A lone tyrosine sits on a strand near the middle of this site, offering a binder a broad aromatic face with a polar tip. Greasy residues lie to either side of it, and lysines and glutamates are scattered around them. The target is a PBECR4 domain-containing protein from *Fusobacterium*, and the binder is a 73-residue miniprotein.

Target sequence: MSYKIQETFEWFEQFNKIDIKIKGETKEFNIELENKNLPHLLGLQYINSTKNDVVMLKGRRLYNYIKFNKLSDEEILEKIKNNSPSMEESVKSRIETFQEFMENIEKSYILEKTYLNTTIKSNYLIVQSKGEEFLHLGVKQNQIASFDIIPKKDSWLETYFSRDDIKYF

Starting binder sequence: MLERKLVDFPNLDDFFRRADEAAERGDAPGVEAIIEAFLARVERSGGPDSEKRREAAREMAEALRRYYARRLR

In silico complex, binder last:
Amino acid sequence: MSYKIQETFEWFEQFNKIDIKIKGETKEFNIELENKNLPHLLGLQYINSTKNDVVMLKGRRLYNYIKFNKLSDEEILEKIKNNSPSMEESVKSRIETFQEFMENIEKSYILEKTYLNTTIKSNYLIVQSKGEEFLHLGVKQNQIASFDIIPKKDSWLETYFSRDDIKYF
Amino acid sequence: MLERKLVDFPNLDDFFRRADEAAERGDAPGVEAIIEAFLARVERSGGPDSEKRREAAREMAEALRRYYARRLR
Repeated sequence: MSYKIQETFEWFEQFNKIDIKIKGETKEFNIELENKNLPHLLGLQYINSTKNDVVMLKGRRLYNYIKFNKLSDEEILEKIKNNSPSMEESVKSRIETFQEFMENIEKSYILEKTYLNTTIKSNYLIVQSKGEEFLHLGVKQNQIASFDIIPKKDSWLETYFSRDDIKYF
Repeated sequence: MLERKLVDFPNLDDFFRRADEAAERGDAPGVEAIIEAFLARVERSGGPDSEKRREAAREMAEALRRYYARRLR
């Protein structure tokens, strides 16, 4: 049994409720990282079944379900294969690459998303290359200026995915 | 609070747009010149962790060369 998802959860817990500032010459994102955000970034919402009477698991409840039941990678991927088979390869890729992506985030490029006919709500993409793929972290930033004297979260991590194309924006 | 500096500078998106346009017209030397200009722009950047960004630029340049070689075929 492999436990990469559990290892990624344990690794990410050090950032729970931690503010991170991601910046470059022209852009700055103020983000509060939370454990409840991680399952969606890994595509773990695809374990849900429309045939199940259980309410859709998301956010903190999905995080807790996976963590406290000590689910293996194989158990999670089998649920995804049964309930959302078209997403299985994408979820495998996210699981395999996310921790390294975040650990190497300074190697990333901040790109503006300009392609409008997708379901992705992000207005910026943080991109790395890996082999023949480009790894994308979608960031949504509110454009409302704030004059409050305290730092405020202005952005959130919406999605994470790979493609063999840099132009997915 | 954690702070992370990424590759970002004015008109970064223009490098990718121009490379795509050159590839669409079959201009392999144009694609290479744009990739080299991109690399040079990142290498002019200084500051903390500049070596990580330069390494990232070299890795991205290699990835772009592979990507556009597929497109130009």

The tyrosine is target Tyr109. In the starting design, the binder's N-terminal strand runs along the target's edge near Lys21 and Lys23, while its helices 1, 2 and 3 cover Tyr109 and its surroundings. Every structure and every binding effect here is computed from models, and none has been tested in the lab. Each design alters the running best, and its substitutions are kept only if predicted binding improves.

## Design 1: Lys52Ala, Glu55Lys, Arg66Lys

All three substitutions sit on binder helix 3. The entry for this set lists its predicted effect on binding as strongly unfavorable. Before the change, Glu55 forms a salt bridge with target Lys107, and Arg66 bonds to the backbone of Gly131 and pairs with Glu132. Afterwards Lys55 has no steady contact, and Lys66 only rests against Glu132. Lys52 had little contact to lose. A likely factor is charge, since Lys55 brings a positive group towards the positive Lys107, but the three changes are not separated. The starting design remains the running best.

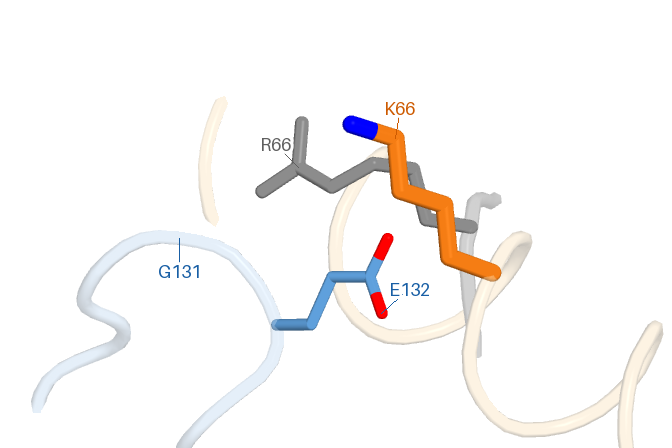
Arg66Lys, with the old side chain in gray, the new one in orange and target residues Gly131 and Glu132 in blue. These views use one predicted model apiece and draw its polar contacts as dashes; some don't hold up in repeat predictions, and the text doesn't count them.

## Design 2: Asp8Arg, Phe9Leu, Ala56Gly, Ala63Thr

Two substitutions fall on the binder's strand and two on helix 3. In this variant, the predicted interaction with the target is strengthened. Asp8 gives up a salt bridge with Lys27 and several hydrogen bonds in the Gly24–Lys27 loop, and Arg8 lies near Lys23, a like charge. Phe9 touched only Glu25, whereas Leu9 nestles against Ile22, Glu106, Ser108 and Ile110 and pairs with the backbone of Lys23. Gly56 keeps only a faint touch on Lys107 and Tyr109. Thr63 adds Ser129 and Glu132 to the old contact with Phe134, and its side chain bonds to the backbone of Gly131.

The greasy Leu9 probably suits its new isoleucine neighbors, but the whole binder shifts, so no single change can claim the gain. All four substitutions carry forward into the new running best.

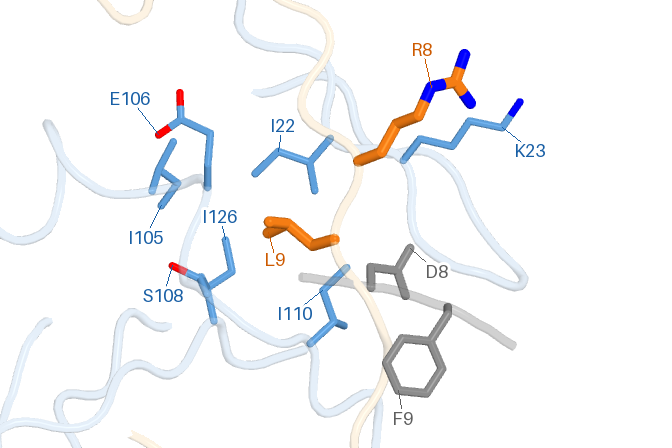
Phe9Leu and Asp8Arg, with the old binder laid onto the new pose, near target residues Ile22, Lys23, Ile105, Glu106, Ser108, Ile110 and Ile126.

## Design 3: Leu6Glu, Asp13Tyr, Gly56Leu

These substitutions touch the strand, helix 1 and helix 3. Relative to the running best, predicted binding deteriorates. On paper there are gains: Glu6 forms a salt bridge with Lys23, Tyr13 spreads over Leu111, Glu112 and Lys113, and Leu56 rests on Lys107. However, Asp13's side-chain hydrogen bond to the backbone of Glu112 disappears. So do two bonds from unchanged binder residues, Asn11 to Glu112 and Lys52 to Asn104. The lost polar contacts may outweigh the added surface. The running best stays in place.

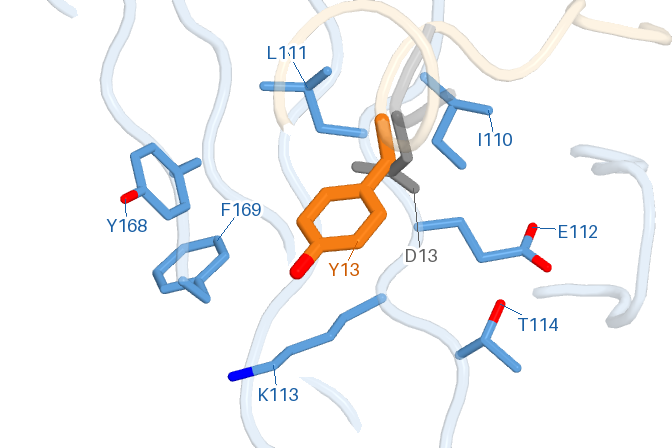
Asp13Tyr beside target residues Ile110, Leu111, Glu112, Lys113, Thr114, Tyr168 and Phe169.

## Design 4: Asp13Asn, Phe16Met, Arg41Lys

The first two substitutions are on helix 1 and the third is on helix 2. Put simply, this set is predicted to make the binder stick to the target about as well as before. Asn13 keeps the hydrogen bond to the backbone of Glu112 and the packing on Leu111. Met16 trades Leu111 for Tyr168 while holding on to Ile166. Lys41 loses the salt bridge that Arg41 made with Glu25. Methionine is still greasy, which may be why position 16 copes with the swap. The running best is unchanged.

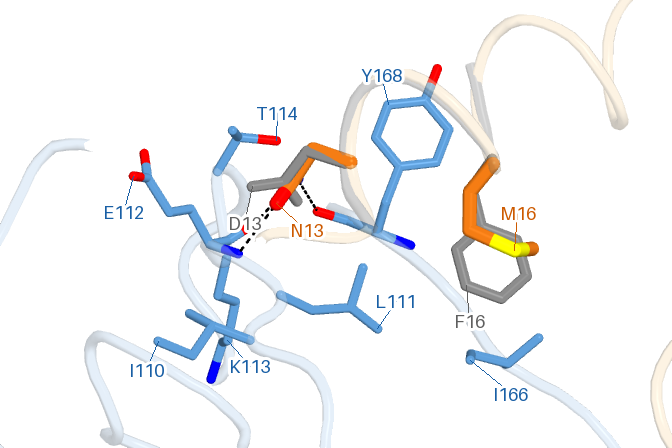
Asp13Asn and Phe16Met near target residues Ile110, Leu111, Glu112, Lys113, Thr114, Ile166 and Tyr168.

## Design 5: Glu55Asp, Glu59Asp, Met60Arg, Tyr67Ser

Here four helix 3 residues change together. Binding to the target probably deteriorates, and by a large margin in the predictions. In the running best, Glu55 and Glu59 both form salt bridges with Lys107, Met60 packs against Tyr109 and Phe134, and Tyr67 leans on Phe134 and Asp165. The model cannot place the altered binder reliably, so there are no new contacts to read. One plausible problem is Arg60, which puts a charge where a greasy side chain met two aromatic rings. The running best stands.

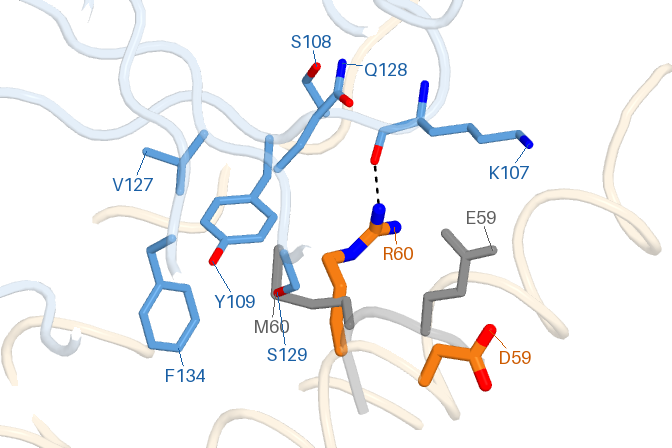
Met60Arg and Glu59Asp around target residues Lys107, Ser108, Tyr109, Val127, Gln128, Ser129 and Phe134.

## Design 6: Leu12Ile, Arg17Tyr, Lys52Arg, Tyr67His

Two substitutions lie on helix 1 and two on helix 3. The entry lists the predicted effect on binding as null. Ile12 still packs on Tyr109, keeps its backbone pairing with Ile110 and adds Leu111. Position 17 has no steady contact either way. Arg52 retains the hydrogen bond to Asn104 and the salt bridge with Glu106, as expected when one positive side chain replaces another. His67 loses Phe134 but bonds to the backbone of Asp164. The running best does not change.

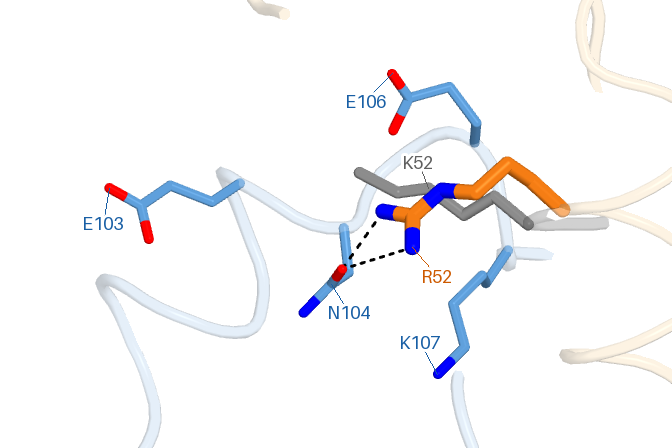
Lys52Arg with target residues Glu103, Asn104, Glu106 and Lys107.

## Design 7: Asn11Ser, Asp13Asn, Ala57Phe

These substitutions sit in the loop before helix 1, on helix 1 and on helix 3. In this variant, the predicted interaction with the target is strengthened. Ser11 gives up Asn11's hydrogen bond to Glu112 and barely reaches the target. Asn13 keeps its bond to the backbone of Glu112 and now packs on that residue too. Phe57 covers Tyr109, which Ala57 only grazed. Elsewhere, salt bridges from Lys52 to Glu106 and from Arg70 to Glu132 are lost. The contacts don't show which substitution matters most. All three join the running best.

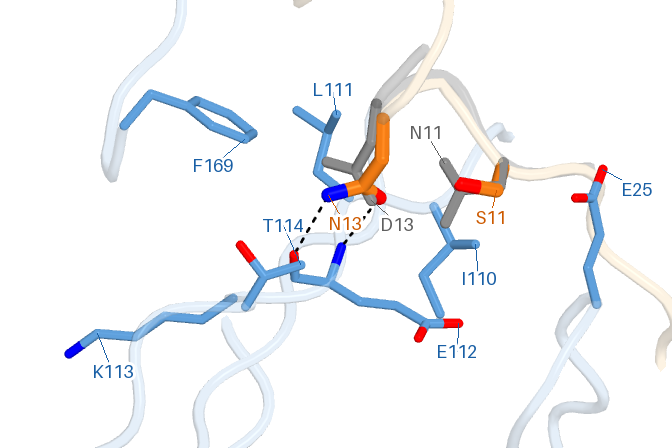
Asp13Asn and Asn11Ser near target residues Glu25, Ile110, Leu111, Glu112, Lys113, Thr114 and Phe169.

## Design 8: Leu6Asp, Leu12Arg, Phe38Tyr, Val42Arg

The changes span the strand, helix 1 and helix 2. Relative to the running best, predicted binding deteriorates sharply. Asp6 gains a salt bridge with Lys23, but Arg12 leaves Tyr109 and Leu111, drops the backbone pairing with Ile110 and ends up against Phe169. Tyr38 and Arg42 both lose their packing on Tyr109, and the binder shifts. A charged arginine is probably a poor replacement for leucine in this greasy patch, though four changes arrive at once. The running best holds.

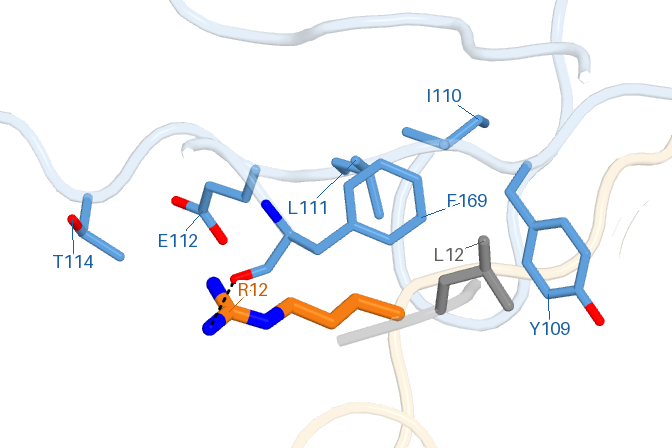
Leu12Arg near target residues Tyr109, Ile110, Leu111, Glu112, Thr114 and Phe169.

## Design 9: Val7Tyr, Leu9Phe, Asn13Phe, Thr63Ala

Two strand residues, one on helix 1 and one on helix 3 are replaced. Put simply, this set is predicted to make the binder stick to the target much less tightly. Tyr7 still packs on Ile22, Ile105 and Glu106 but loses backbone pairing with Lys21 and Lys23. Phe9 keeps the Lys23 pairing but leaves Ile22, Glu106, Ser108 and Ile126. Phe13 and Ala63 lose the side-chain hydrogen bonds made by Asn13 and Thr63, which neither replacement can form, and that may contribute. The binder also shifts. The running best remains.

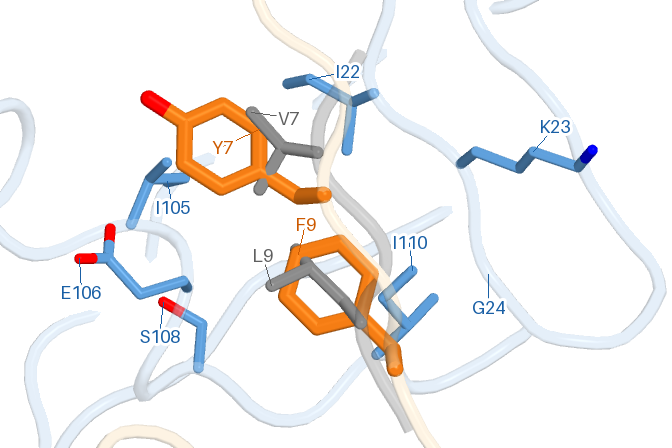
Leu9Phe and Val7Tyr near target residues Ile22, Lys23, Gly24, Ile105, Glu106, Ser108 and Ile110.

## Design 10: Val7Tyr, Phe16Met, Phe57Gly, Glu62Ala

This set covers the strand, helix 1 and two places on helix 3. Binding to the target probably persists unchanged. This time Tyr7 keeps its backbone pairing with Lys21 and Lys23 and packs on Ile20, Ile105 and Glu106. Met16 again swaps Leu111 for Tyr168. Gly57 retains only a trace of Phe57's contact with Tyr109, and position 62 touches nothing before or after. Met60 regains Tyr109, which may offset the loss at 57. The running best is unaltered.

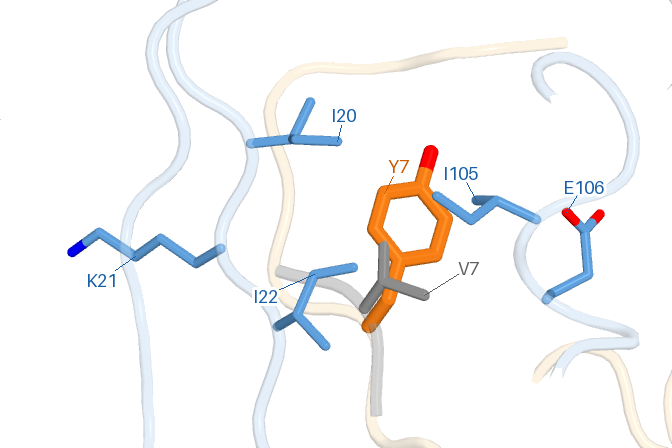
Val7Tyr with target residues Ile20, Lys21, Ile22, Ile105 and Glu106.

## Design 11: Leu2Phe, Phe16Ile, Leu64Val

The N-terminal loop, helix 1 and helix 3 each take one substitution. The entry lists the predicted effect on binding as null. Phe2 keeps Leu2's contacts with Trp11, Phe15 and Met102 and adds Ile20 and Leu33. Ile16 loses Leu111 but stays on Ile166, and Val64 still meets Phe134. Each swap is greasy for greasy, which probably explains the small effect. The running best carries on.

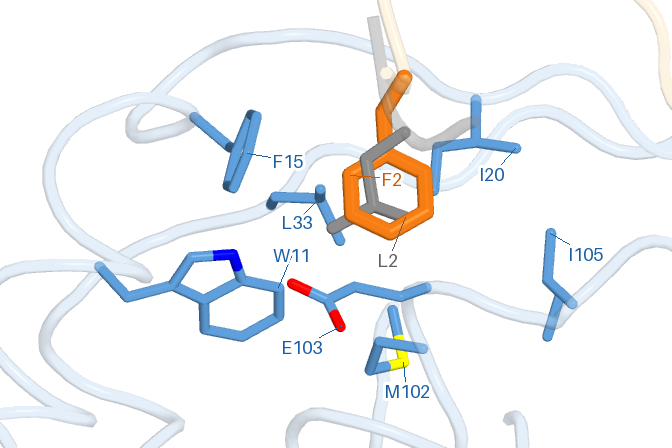
Leu2Phe among target residues Trp11, Phe15, Ile20, Leu33, Met102, Glu103 and Ile105.

## Design 12: Arg8His, Leu9Tyr, Leu12Arg

Two neighboring strand residues and one on helix 1 change. In this variant, the predicted interaction with the target is greatly weakened. His8 only brushes Gly24. Tyr9 abandons Ile22, Ile110, Ile126 and the backbone pairing with Lys23, and packs on Tyr109 instead. Arg12 loses Tyr109, Leu111 and its pairing with Ile110. The binder shifts as well. Replacing two greasy leucines with larger, more polar side chains is a likely cause, but their shares can't be separated. The running best is kept.

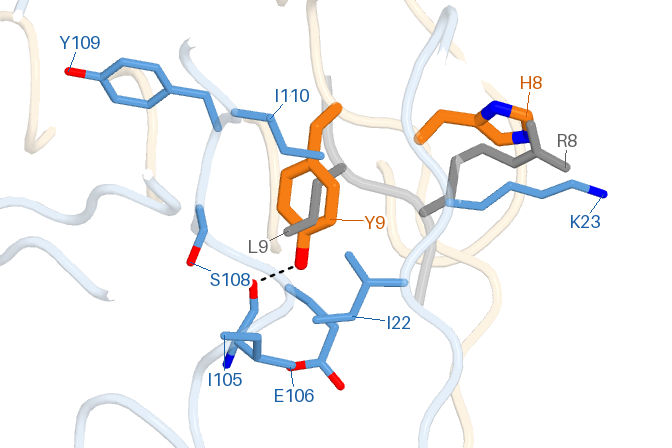
Leu9Tyr and Arg8His near target residues Ile22, Lys23, Ile105, Glu106, Ser108, Tyr109 and Ile110.

## Design 13: Leu6Ile, Leu12Phe, Phe16Trp, Met60Gln

The strand, helix 1 and helix 3 are all involved. Relative to the running best, predicted binding deteriorates by a wide margin. Ile6 drops Lys21, while Phe12 keeps its old contacts and adds Ile166. Trp16 loses Leu111. Gln60 leaves Val127 and Phe134, and its side chain bonds to the backbone of Lys107 and Ser129. Polar Gln60 may be a poor trade for greasy methionine beside Phe134, but the contacts don't fully explain so large a drop. The running best stays.

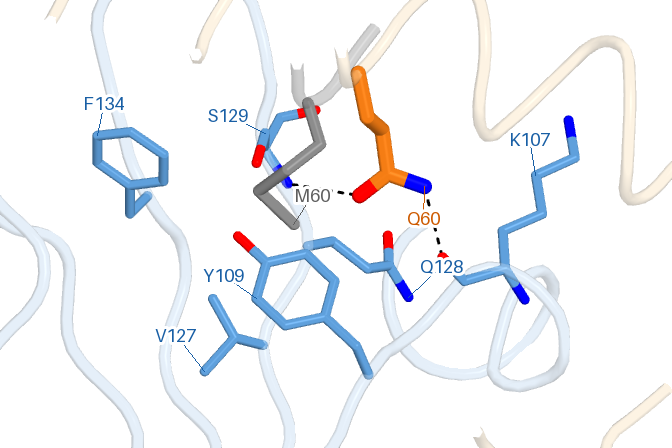
Met60Gln near target residues Lys107, Tyr109, Val127, Gln128, Ser129 and Phe134.

## Design 14: Met1Tyr, Leu2Met, Leu6Glu, Asn13Tyr

Three substitutions are near the N-terminus and one is on helix 1. Put simply, this set is predicted to make the binder stick to the target less tightly. Tyr1 loses Met1's contact with Glu103. Met2 leaves Trp11, Phe15 and Met102 for Ile18. Glu6 gains a salt bridge with Lys23, as in Design 3, and Tyr13 again lacks the hydrogen bond to the backbone of Glu112. Losing the greasy cluster around Leu2 probably hurts, though the set doesn't isolate it. The running best is retained.

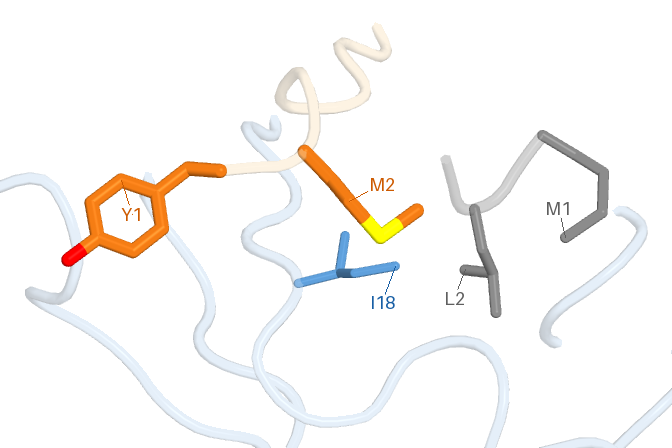
Leu2Met and Met1Tyr, with the old binder laid onto the new pose, near target residue Ile18.

## Design 15: Glu3Asp, Val7Ile, Glu59Ser

The changes fall in the N-terminal loop, on the strand and on helix 3. Binding to the target probably persists unchanged. Position 3 has almost no contact in either form. Ile7 keeps the backbone pairing with Lys21 and Lys23 but packs only on Ile105. Ser59 loses the salt bridge with Lys107, yet its backbone still bonds to Ser129 and its side chain now does too, which may compensate. The running best is not replaced.

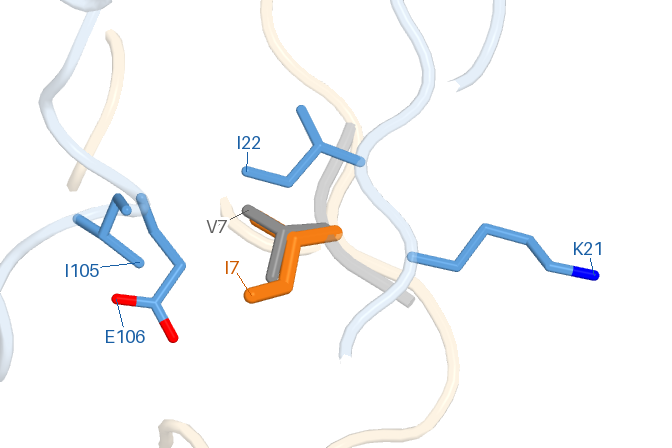
Val7Ile with target residues Lys21, Ile22, Ile105 and Glu106.

## The final design

The overall best is Design 7, with seven substitutions relative to the start: Asp8Arg, Phe9Leu, Asn11Ser, Asp13Asn, Ala56Gly, Ala57Phe and Ala63Thr. It is predicted to bind better than the starting design.

Final binder sequence: MLERKLVRLPSLNDFFRRADEAAERGDAPGVEAIIEAFLARVERSGGPDSEKRREGFREMAETLRRYYARRLR

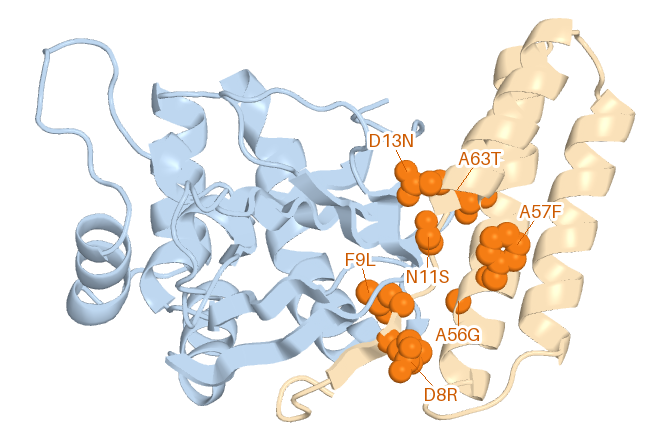
The whole final complex, with the target in pale blue, the binder in pale orange and the side chains that differ from the start as orange spheres.

## What this target wants from a binder

The predictions favor a strand that pairs with the backbone of Lys21 and Lys23. Position 7 accepts valine, isoleucine and, in one of two sets, tyrosine. Leucine is the favored choice at 9, near Ile22 and Ile110, and the sets with phenylalanine or tyrosine there do badly. Position 2 wants a greasy side chain that reaches Trp11, Phe15 and Met102, and leucine and phenylalanine both manage it.

Around Tyr109, position 12 should be greasy. Isoleucine is tolerated, while both sets with arginine fall far behind. Position 16 tolerates phenylalanine, methionine or isoleucine. Position 13 suits a small polar side chain that bonds to the backbone of Glu112, and every set with an aromatic there does worse.

On helix 3, methionine at 60 and threonine at 63 look like the safest choices near Phe134 and Ser129. An acid at 55 suits Lys107, and a lysine there is best avoided. Position 59 can apparently do without its acid, and position 52 can be lysine or arginine.

Most of these substitutions were tried in groups, so the advice about single positions is provisional. An added salt bridge is also no guarantee: every set that gave position 6 an acid to pair with Lys23 is predicted to bind worse.